# Mutating a nanobody against a Butyrivibrio N-acetylglutamate synthase

The target is a GNAT-family N-acetylglutamate synthase from Butyrivibrio, possibly just one domain of it: MDIREADITDILEILRLIEASYTPYRDLIKDIDIPEYSYEEIHELLAESQSDIWIAVEKGKIVGMAAGTEFGPCSYHLKMMFVIGESQHRGVGSALLESFEKRGIERHYSLLTANYLDWAKWSGLFYKKHGYREYVAEDEKTCPDIKKQAEFLRKIGKLNNGDKHLIWKMKS

The starting nanobody is: QVQLVESGGGLVQVGGSLRLSCVVSGSLFKEYIVGWYRQAPGKRREMVADIVGDGRADYAGSVKGRFTISRDNAKKTSYLQMNNVKPEDTGVYYCRLEQYTDYWGQGTQVTVSS

Structure prediction before any mutation:
Amino acid sequence: MDIREADITDILEILRLIEASYTPYRDLIKDIDIPEYSYEEIHELLAESQSDIWIAVEKGKIVGMAAGTEFGPCSYHLKMMFVIGESQHRGVGSALLESFEKRGIERHYSLLTANYLDWAKWSGLFYKKHGYREYVAEDEKTCPDIKKQAEFLRKIGKLNNGDKHLIWKMKS
Amino acid sequence: QVQLVESGGGLVQVGGSLRLSCVVSGSLFKEYIVGWYRQAPGKRREMVADIVGDGRADYAGSVKGRFTISRDNAKKTSYLQMNNVKPEDTGVYYCRLEQYTDYWGQGTQVTVSS
């Protein structure tokens, strides 16, 4: 397995990966919130100076991806994480998370943040295994960015409705 | 690079209508809240309306029932439909993209005449 930064030639395979990562759950989870991206949207994400995209490659095939973005002066946010379902025990997610965390450390952010959807309980366990914990209001004293992230998620309807859990970890 | 370009401003008679547009490039538009703000001479820039990616909108009390904000995520465009305009609606109208960092357009002038 090889982890590298994505480029423009990877876009179509990234789109296929995102679709394939949700295929097992389409009929199992009622009203599943499946993210849909166009070619142009992934192209623009690649061009954002504040964003980074990693892909995991096995035998010439993209089997996972992650995207990190600067969310404010003190936080680096894991915006996207997709792993193909057959890779559940292979450490693909952990390797992508390590690349994200290394970049956050290199850029000197105080917090590393992520979200997970309530129906994706294995994501919650995965992040907690890696030292992430649930946001609480007291955390706003550590980094004001976490407050703005929570306020934004509430405004768009993705926090306090059970759909998304904001989690974070202190870089070290 | 994120860029916002407002258009559709101009002269409009009291009680008339005008439609403003904001075209955005260089961002994942659907992930941002789009806001419209206005500034009259000598006053602070004030919120007029905003709209989240799923179409839920909020309005300032002074424009509620008269103005409608909308967005077209495929075209990366937000619209502000201004109906039954009043002299106090005169000002420069700005488009804003909001998540954590704010991006602002250059503004478009709206002048309401009797």

The site has an acidic side and a greasier side. On the first, the nanobody's CDR1 and framework Lys76 meet target Glu41 and Glu44, with target Lys79 nearby. On the second, Ile33 and CDR2 lie against a target helix carrying Phe152, Lys155 and Ile156, while CDR3 reaches target Phe71 on a strand.

All structures and binding outcomes here come from computation, not measurement. Numbering runs sequentially along each chain, not by an antibody scheme. Every mutation is in the nanobody, and each mutant is built on and compared with the running best, initially the starting sequence.

## Arg56Leu and Tyr100Trp

The predicted effect of Arg56Leu with Tyr100Trp is negative, so the starting design stays. Arg56 in CDR2 packs against target Ile156 and hydrogen-bonds to its backbone, which a leucine side chain cannot do. Tyr100 in CDR3 rests on target Phe71, where tryptophan would need more room. The mutant has no reliable placement, so its contacts cannot settle the cause.

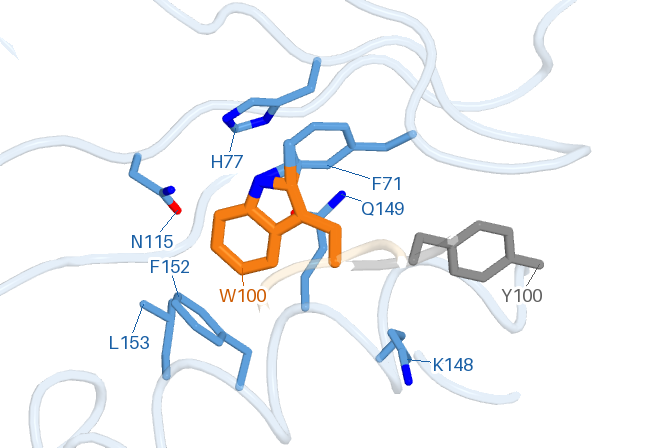
Tyr100Trp near target Phe71, Lys148 and Phe152, with the old side chain gray, the new one orange and target residues blue. Dashes in these pictures mark polar contacts in a single prediction; the text follows the consensus of the predictions, so the two can differ.

## Ser27Thr and Gln99Lys

Ser27Thr plus Gln99Lys has a positive predicted effect and becomes the running best. In CDR1, Ser27 only grazes target Glu44 and Glu48, whereas threonine hydrogen-bonds to Glu48, perhaps because its methyl group helps orient the hydroxyl. In CDR3, Lys99 keeps glutamine's packing on target Phe152 and adds Phe71, though its charge sits close to target Lys79. Either mutation could supply the gain.

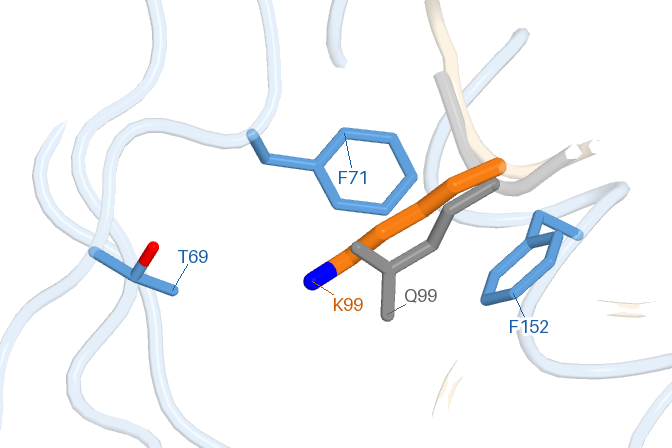
Gln99Lys beside target Thr69, Phe71 and Phe152.

## Asp50Tyr and Tyr100Phe

For Asp50Tyr with Tyr100Phe, the predicted effect is strongly negative. In the running best, Asp50 of CDR2 forms a salt bridge with target Lys155. Tyr100 packs against target Phe71, Gly72, Pro73, Asp145 and Lys148 and hydrogen-bonds to Asp145. The mutations remove both a charge and a hydroxyl, which may explain why no convincing complex emerges.

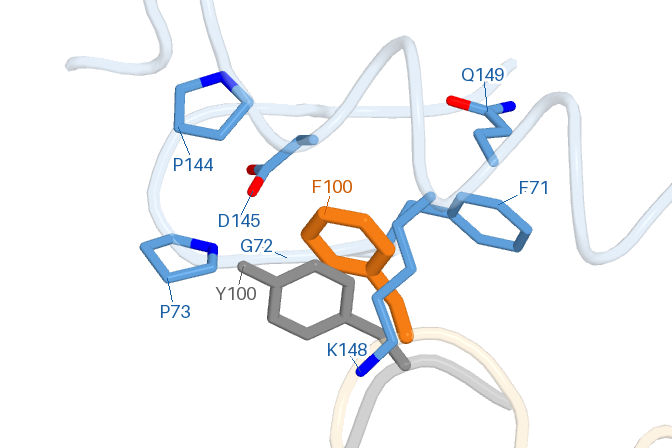
Tyr100Phe among target Phe71, Pro73, Asp145 and Lys148.

## Glu98His and Thr101Tyr

Glu98His and Thr101Tyr, both in CDR3, give a positive predicted effect and are carried forward. Position 98 hardly touches the target with either side chain. Thr101 has no stable contact, but the longer tyrosine hydrogen-bonds to target Glu70 and packs on Pro73. The nanobody's Asp58 also gains a salt bridge with target Lys155. Tyrosine's reach is an appealing explanation, though removing the charge at 98 could contribute.

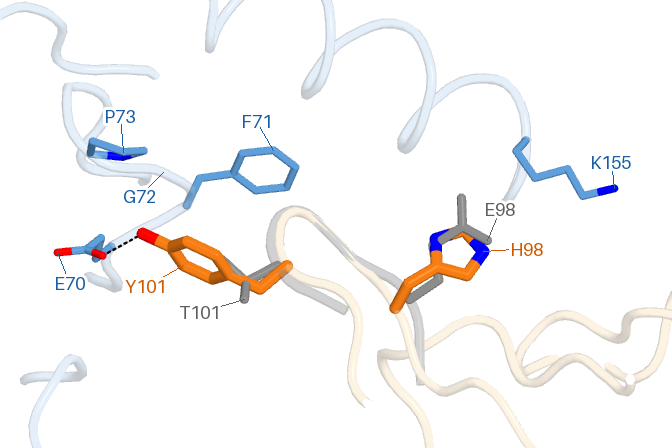
Thr101Tyr and Glu98His with target Glu70, Pro73 and Lys155.

## Lys30Phe and Glu31Pro

Combining Lys30Phe and Glu31Pro in CDR1 has a large negative predicted effect. Lys30 makes a salt bridge with target Glu41 and a hydrogen bond to the Glu36 backbone, while phenylalanine keeps only the packing on Glu41. Proline gives up Glu31's salt bridge with target Lys79 and may also distort the loop. The nanobody shifts, and Tyr101 loses its bond to target Glu70. This surface appears to favor complementary charges.

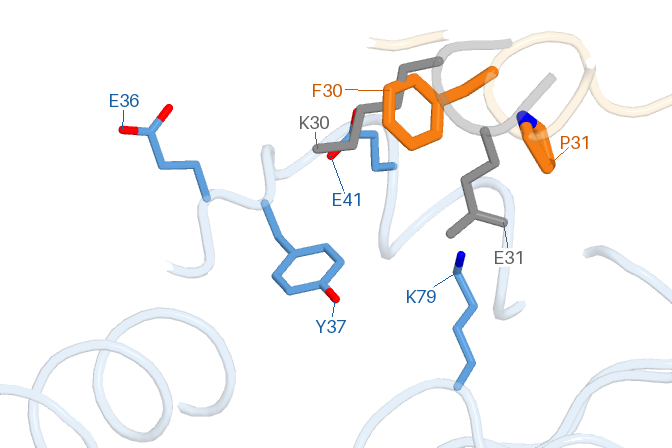
Lys30Phe and Glu31Pro near target Glu36, Glu41 and Lys79.

## Arg56Gln and Lys99Asp

With Arg56Gln and Lys99Asp, the predicted effect is sharply negative. Arg56 donates hydrogen bonds to the backbone of target Lys155 and Ile156, which the shorter glutamine may not reach. Aspartate at 99 might seem a good partner for target Lys79, but it offers little hydrocarbon to replace lysine's packing on target Phe71 and Phe152. Without a dependable model of the complex, both explanations remain tentative.

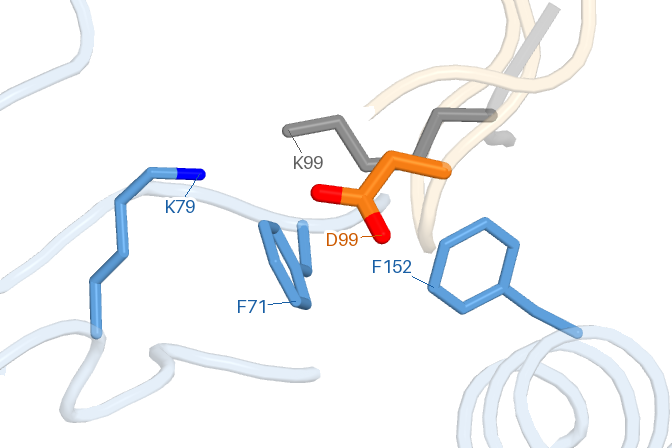
Lys99Asp beside target Phe71, Lys79 and Phe152.

## Ile33Ala and Tyr101His

Ile33Ala paired with Tyr101His produces a strongly negative predicted effect. Ile33, in CDR1, packs against target Phe152, Lys155 and Ile156, and alanine is too small to do more than brush the first two. His101 loses tyrosine's contacts with target Glu70 and Pro73. The salt bridge from Asp58 to target Lys155 goes too. Shrinking both side chains probably leaves the interface underfilled.

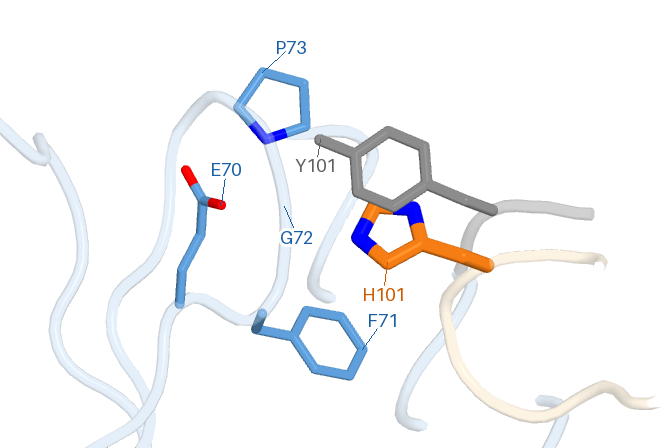
Tyr101His next to target Glu70, Phe71, Gly72 and Pro73.

## Leu28Tyr and Ile33Trp

The predicted effect of Leu28Tyr plus Ile33Trp is also heavily negative. Leu28 in CDR1 packs on target Glu41, with its backbone hydrogen-bonded to Glu48, and Ile33 already sits against the target helix. Large rings could crowd either spot, but the mutant finds no trustworthy binding position in which to check for a clash.

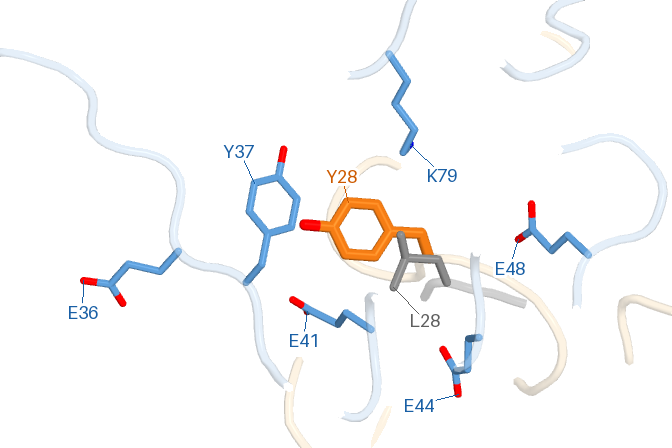
Leu28Tyr near target Tyr37, Glu41, Glu44 and Glu48.

## Glu31Leu and Lys99Arg

Glu31Leu with Lys99Arg comes out negative in predicted effect. Leucine still packs against target Lys79 but cannot form glutamate's salt bridge. Arg99 touches target Phe71 and Phe152 as lysine does, with no close approach to Lys79's charge. Tyr101 again loses its bond to target Glu70. The missing polar contacts plausibly outweigh any relief from repulsion.

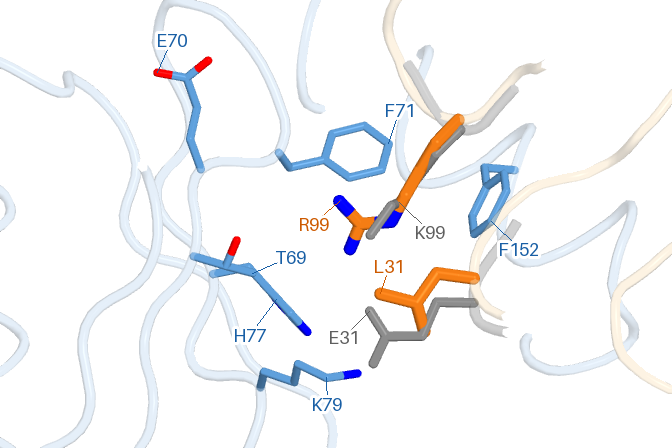
Lys99Arg and Glu31Leu with target Phe71, Lys79 and Phe152.

## Asp50Gln and Tyr100Leu

A large negative predicted effect follows from Asp50Gln and Tyr100Leu. Glutamine is polar but lacks the charge to pair with target Lys155. Leucine has neither tyrosine's broad ring nor its hydroxyl for target Asp145. As with the earlier mutant at these positions, no credible complex forms, suggesting that at least one of the original side chains is hard to replace.

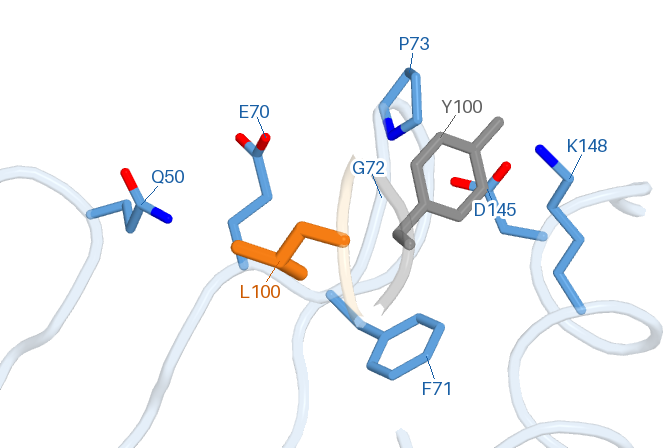
Tyr100Leu, laid onto the earlier design's pose, among target Phe71, Pro73, Asp145 and Lys148.

## Lys30Arg and Lys99Gln

Lys30Arg with Lys99Gln has a positive predicted effect, making this the running best. Arginine keeps the salt bridge with target Glu41 and the bond to the Glu36 backbone, and its flat guanidinium may suit its packing on Tyr37. Restoring Gln99 gives up contact with target Phe71 but removes the like charge near Lys79. The backbones of the nanobody's Gly26 and Thr27 now bond to target Glu44, and Thr27 packs on Glu48. An earlier mutation can be worth undoing, although credit here belongs to the pair.

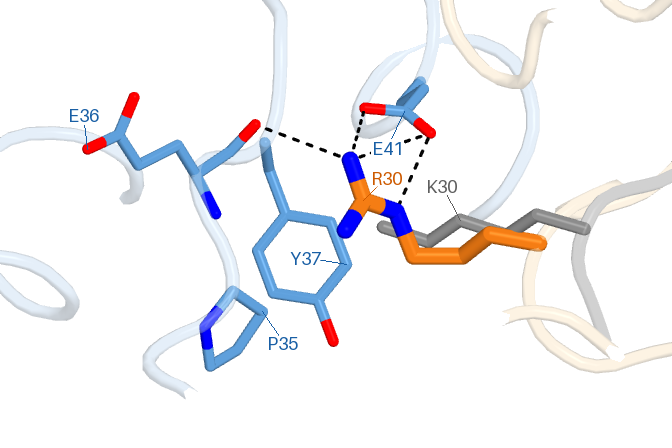
Lys30Arg beside target Pro35, Glu36, Tyr37 and Glu41.

## Tyr32His and Gln99Phe

For Tyr32His and Gln99Phe, the predicted effect is strongly negative. Tyr32 in CDR1 hydrogen-bonds to target Gln50, while the shorter histidine holds no lasting contact. Phe99 packs on both target Phe71 and Phe152, but neighboring Tyr100 loses its packing on target Gly72, Pro73 and Asp145 and gains Thr69. The new ring may displace a more useful one.

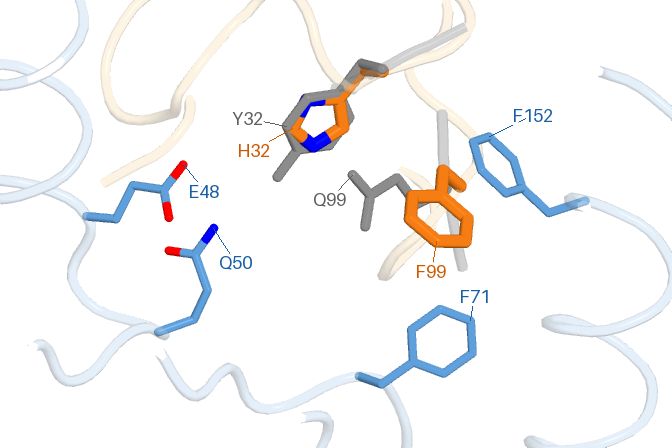
Gln99Phe and Tyr32His with target Gln50, Phe71 and Phe152.

## Ile33Leu and Tyr100Trp

Ile33Leu plus Tyr100Trp carries a large negative predicted effect. Leucine is the same size as isoleucine but branches differently, and it keeps only target Lys155, losing Phe152 and Ile156. Trp100 covers the same target residues as tyrosine without the hydrogen bonds to Asp145 and Lys148. Tyr32 also lets go of target Gln50. Shape and hydrogen bonding seem to matter beyond hydrophobicity alone.

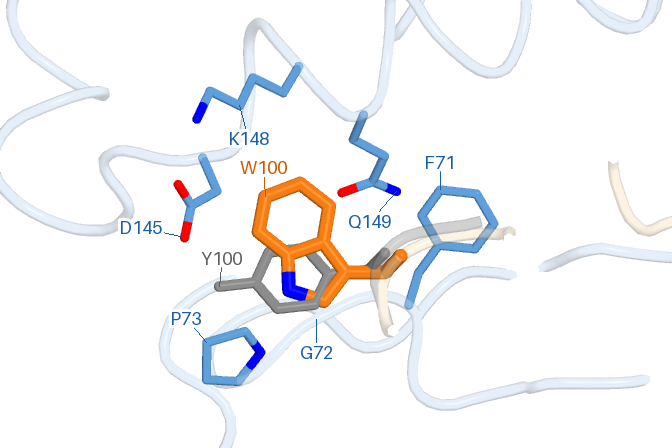
Tyr100Trp among target Phe71, Pro73, Asp145 and Lys148.

## Asp54Leu and Tyr101His

The predicted effect is strongly negative for Asp54Leu with Tyr101His. Position 54 in CDR2 makes only glancing contact before and after. His101 trades tyrosine's bond to target Glu70 for one to that residue's backbone, and packs on target Gln50 instead of Gly72. Ile33 and Arg56 both lose interactions with target Ile156, so the change may unsettle the wider interface.

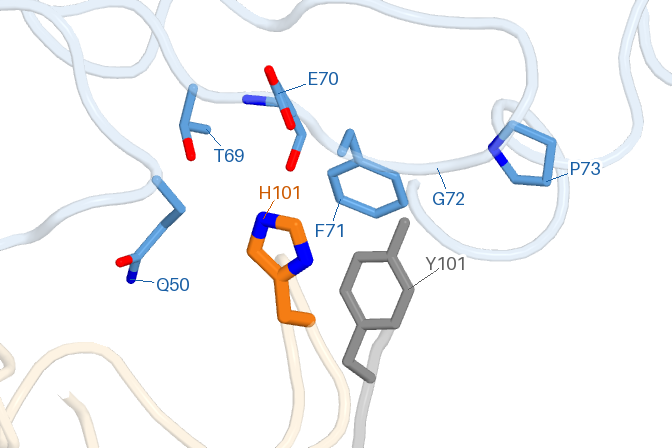
Tyr101His near target Gln50, Glu70 and Gly72.

## Thr27Ser and Tyr101Thr

Reverting two positions with Thr27Ser and Tyr101Thr has a large negative predicted effect. Serine loses Thr27's bonds to target Glu44 and Glu48, and Thr101 no longer bonds to target Glu70. Leu28, Arg30 and Tyr32 each lose a target contact too. This supports the value of at least one of the reverted residues without separating them.

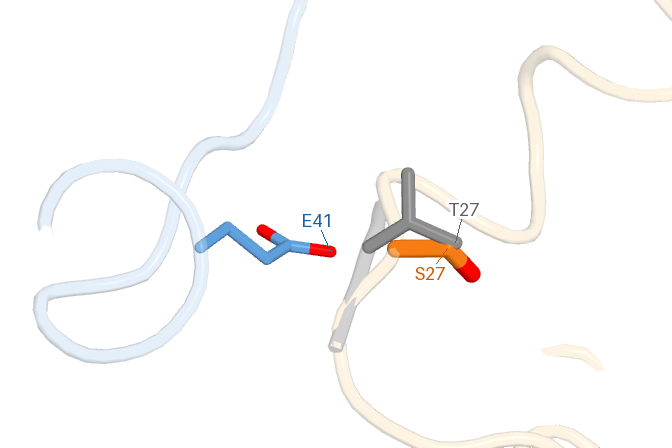
Thr27Ser near target Glu41, with the old binder laid onto the new pose.

## Thr27Gly and Val52Ile

Thr27Gly with Val52Ile gives a negative predicted effect, so the running best stands. Glycine scarcely meets target Glu44 and Glu48, and the hydrogen bonds from Gly26, Leu28 and Tyr32 to the target disappear, possibly because CDR1 becomes more flexible. In CDR2, isoleucine keeps Val52's packing on target Ile156 but loses Lys155 despite being larger.

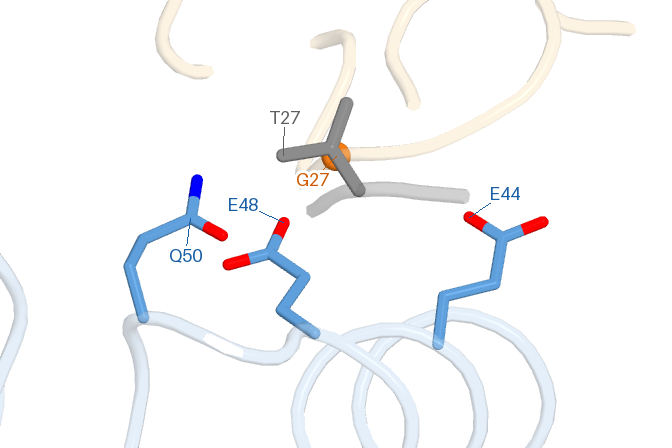
Thr27Gly beside target Glu44, Glu48 and Gln50.

## The resulting design

The best design overall carries Ser27Thr, Lys30Arg, Glu98His and Thr101Tyr, with position 99 back at glutamine: QVQLVESGGGLVQVGGSLRLSCVVSGTLFREYIVGWYRQAPGKRREMVADIVGDGRADYAGSVKGRFTISRDNAKKTSYLQMNNVKPEDTGVYYCRLHQYYDYWGQGTQVTVSS

Its predicted binding is far better than the starting nanobody's, although confidence in the modelled interface is only moderate.

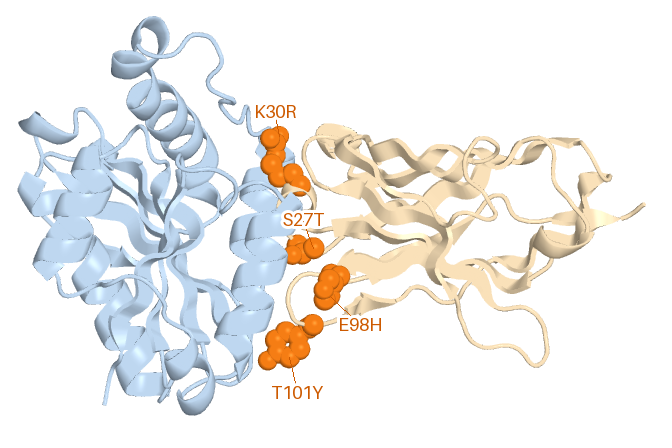
The whole final complex, with the target pale blue, the nanobody pale orange and side chains that differ from the start as orange spheres.

## What this target wants from a binder

Since the mutations come in pairs, the preference at each position is an inference. In CDR1, the predictions favor threonine at 27 for target Glu44 and Glu48, leucine at 28, and tyrosine at 32 for target Gln50. They also favor matched charges: a basic residue at 30 for target Glu41 and an acid at 31 for target Lys79.

Against the target's Phe152–Ile156 helix, the preferred arrangement is β-branched Ile33 and Val52 for packing, Asp50 and Asp58 for target Lys155, and Arg56 for the backbone. In CDR3, the predictions favor tyrosines at 100 and 101, whose rings pack along target Phe71–Pro73 while their hydroxyls can reach target Asp145 and Glu70. Neutral glutamine suits 99, though lysine is tolerated.

The changes to avoid are removing those paired charges, resizing or reshaping Ile33, replacing the interface tyrosines, and adding rings where the surface is already in contact.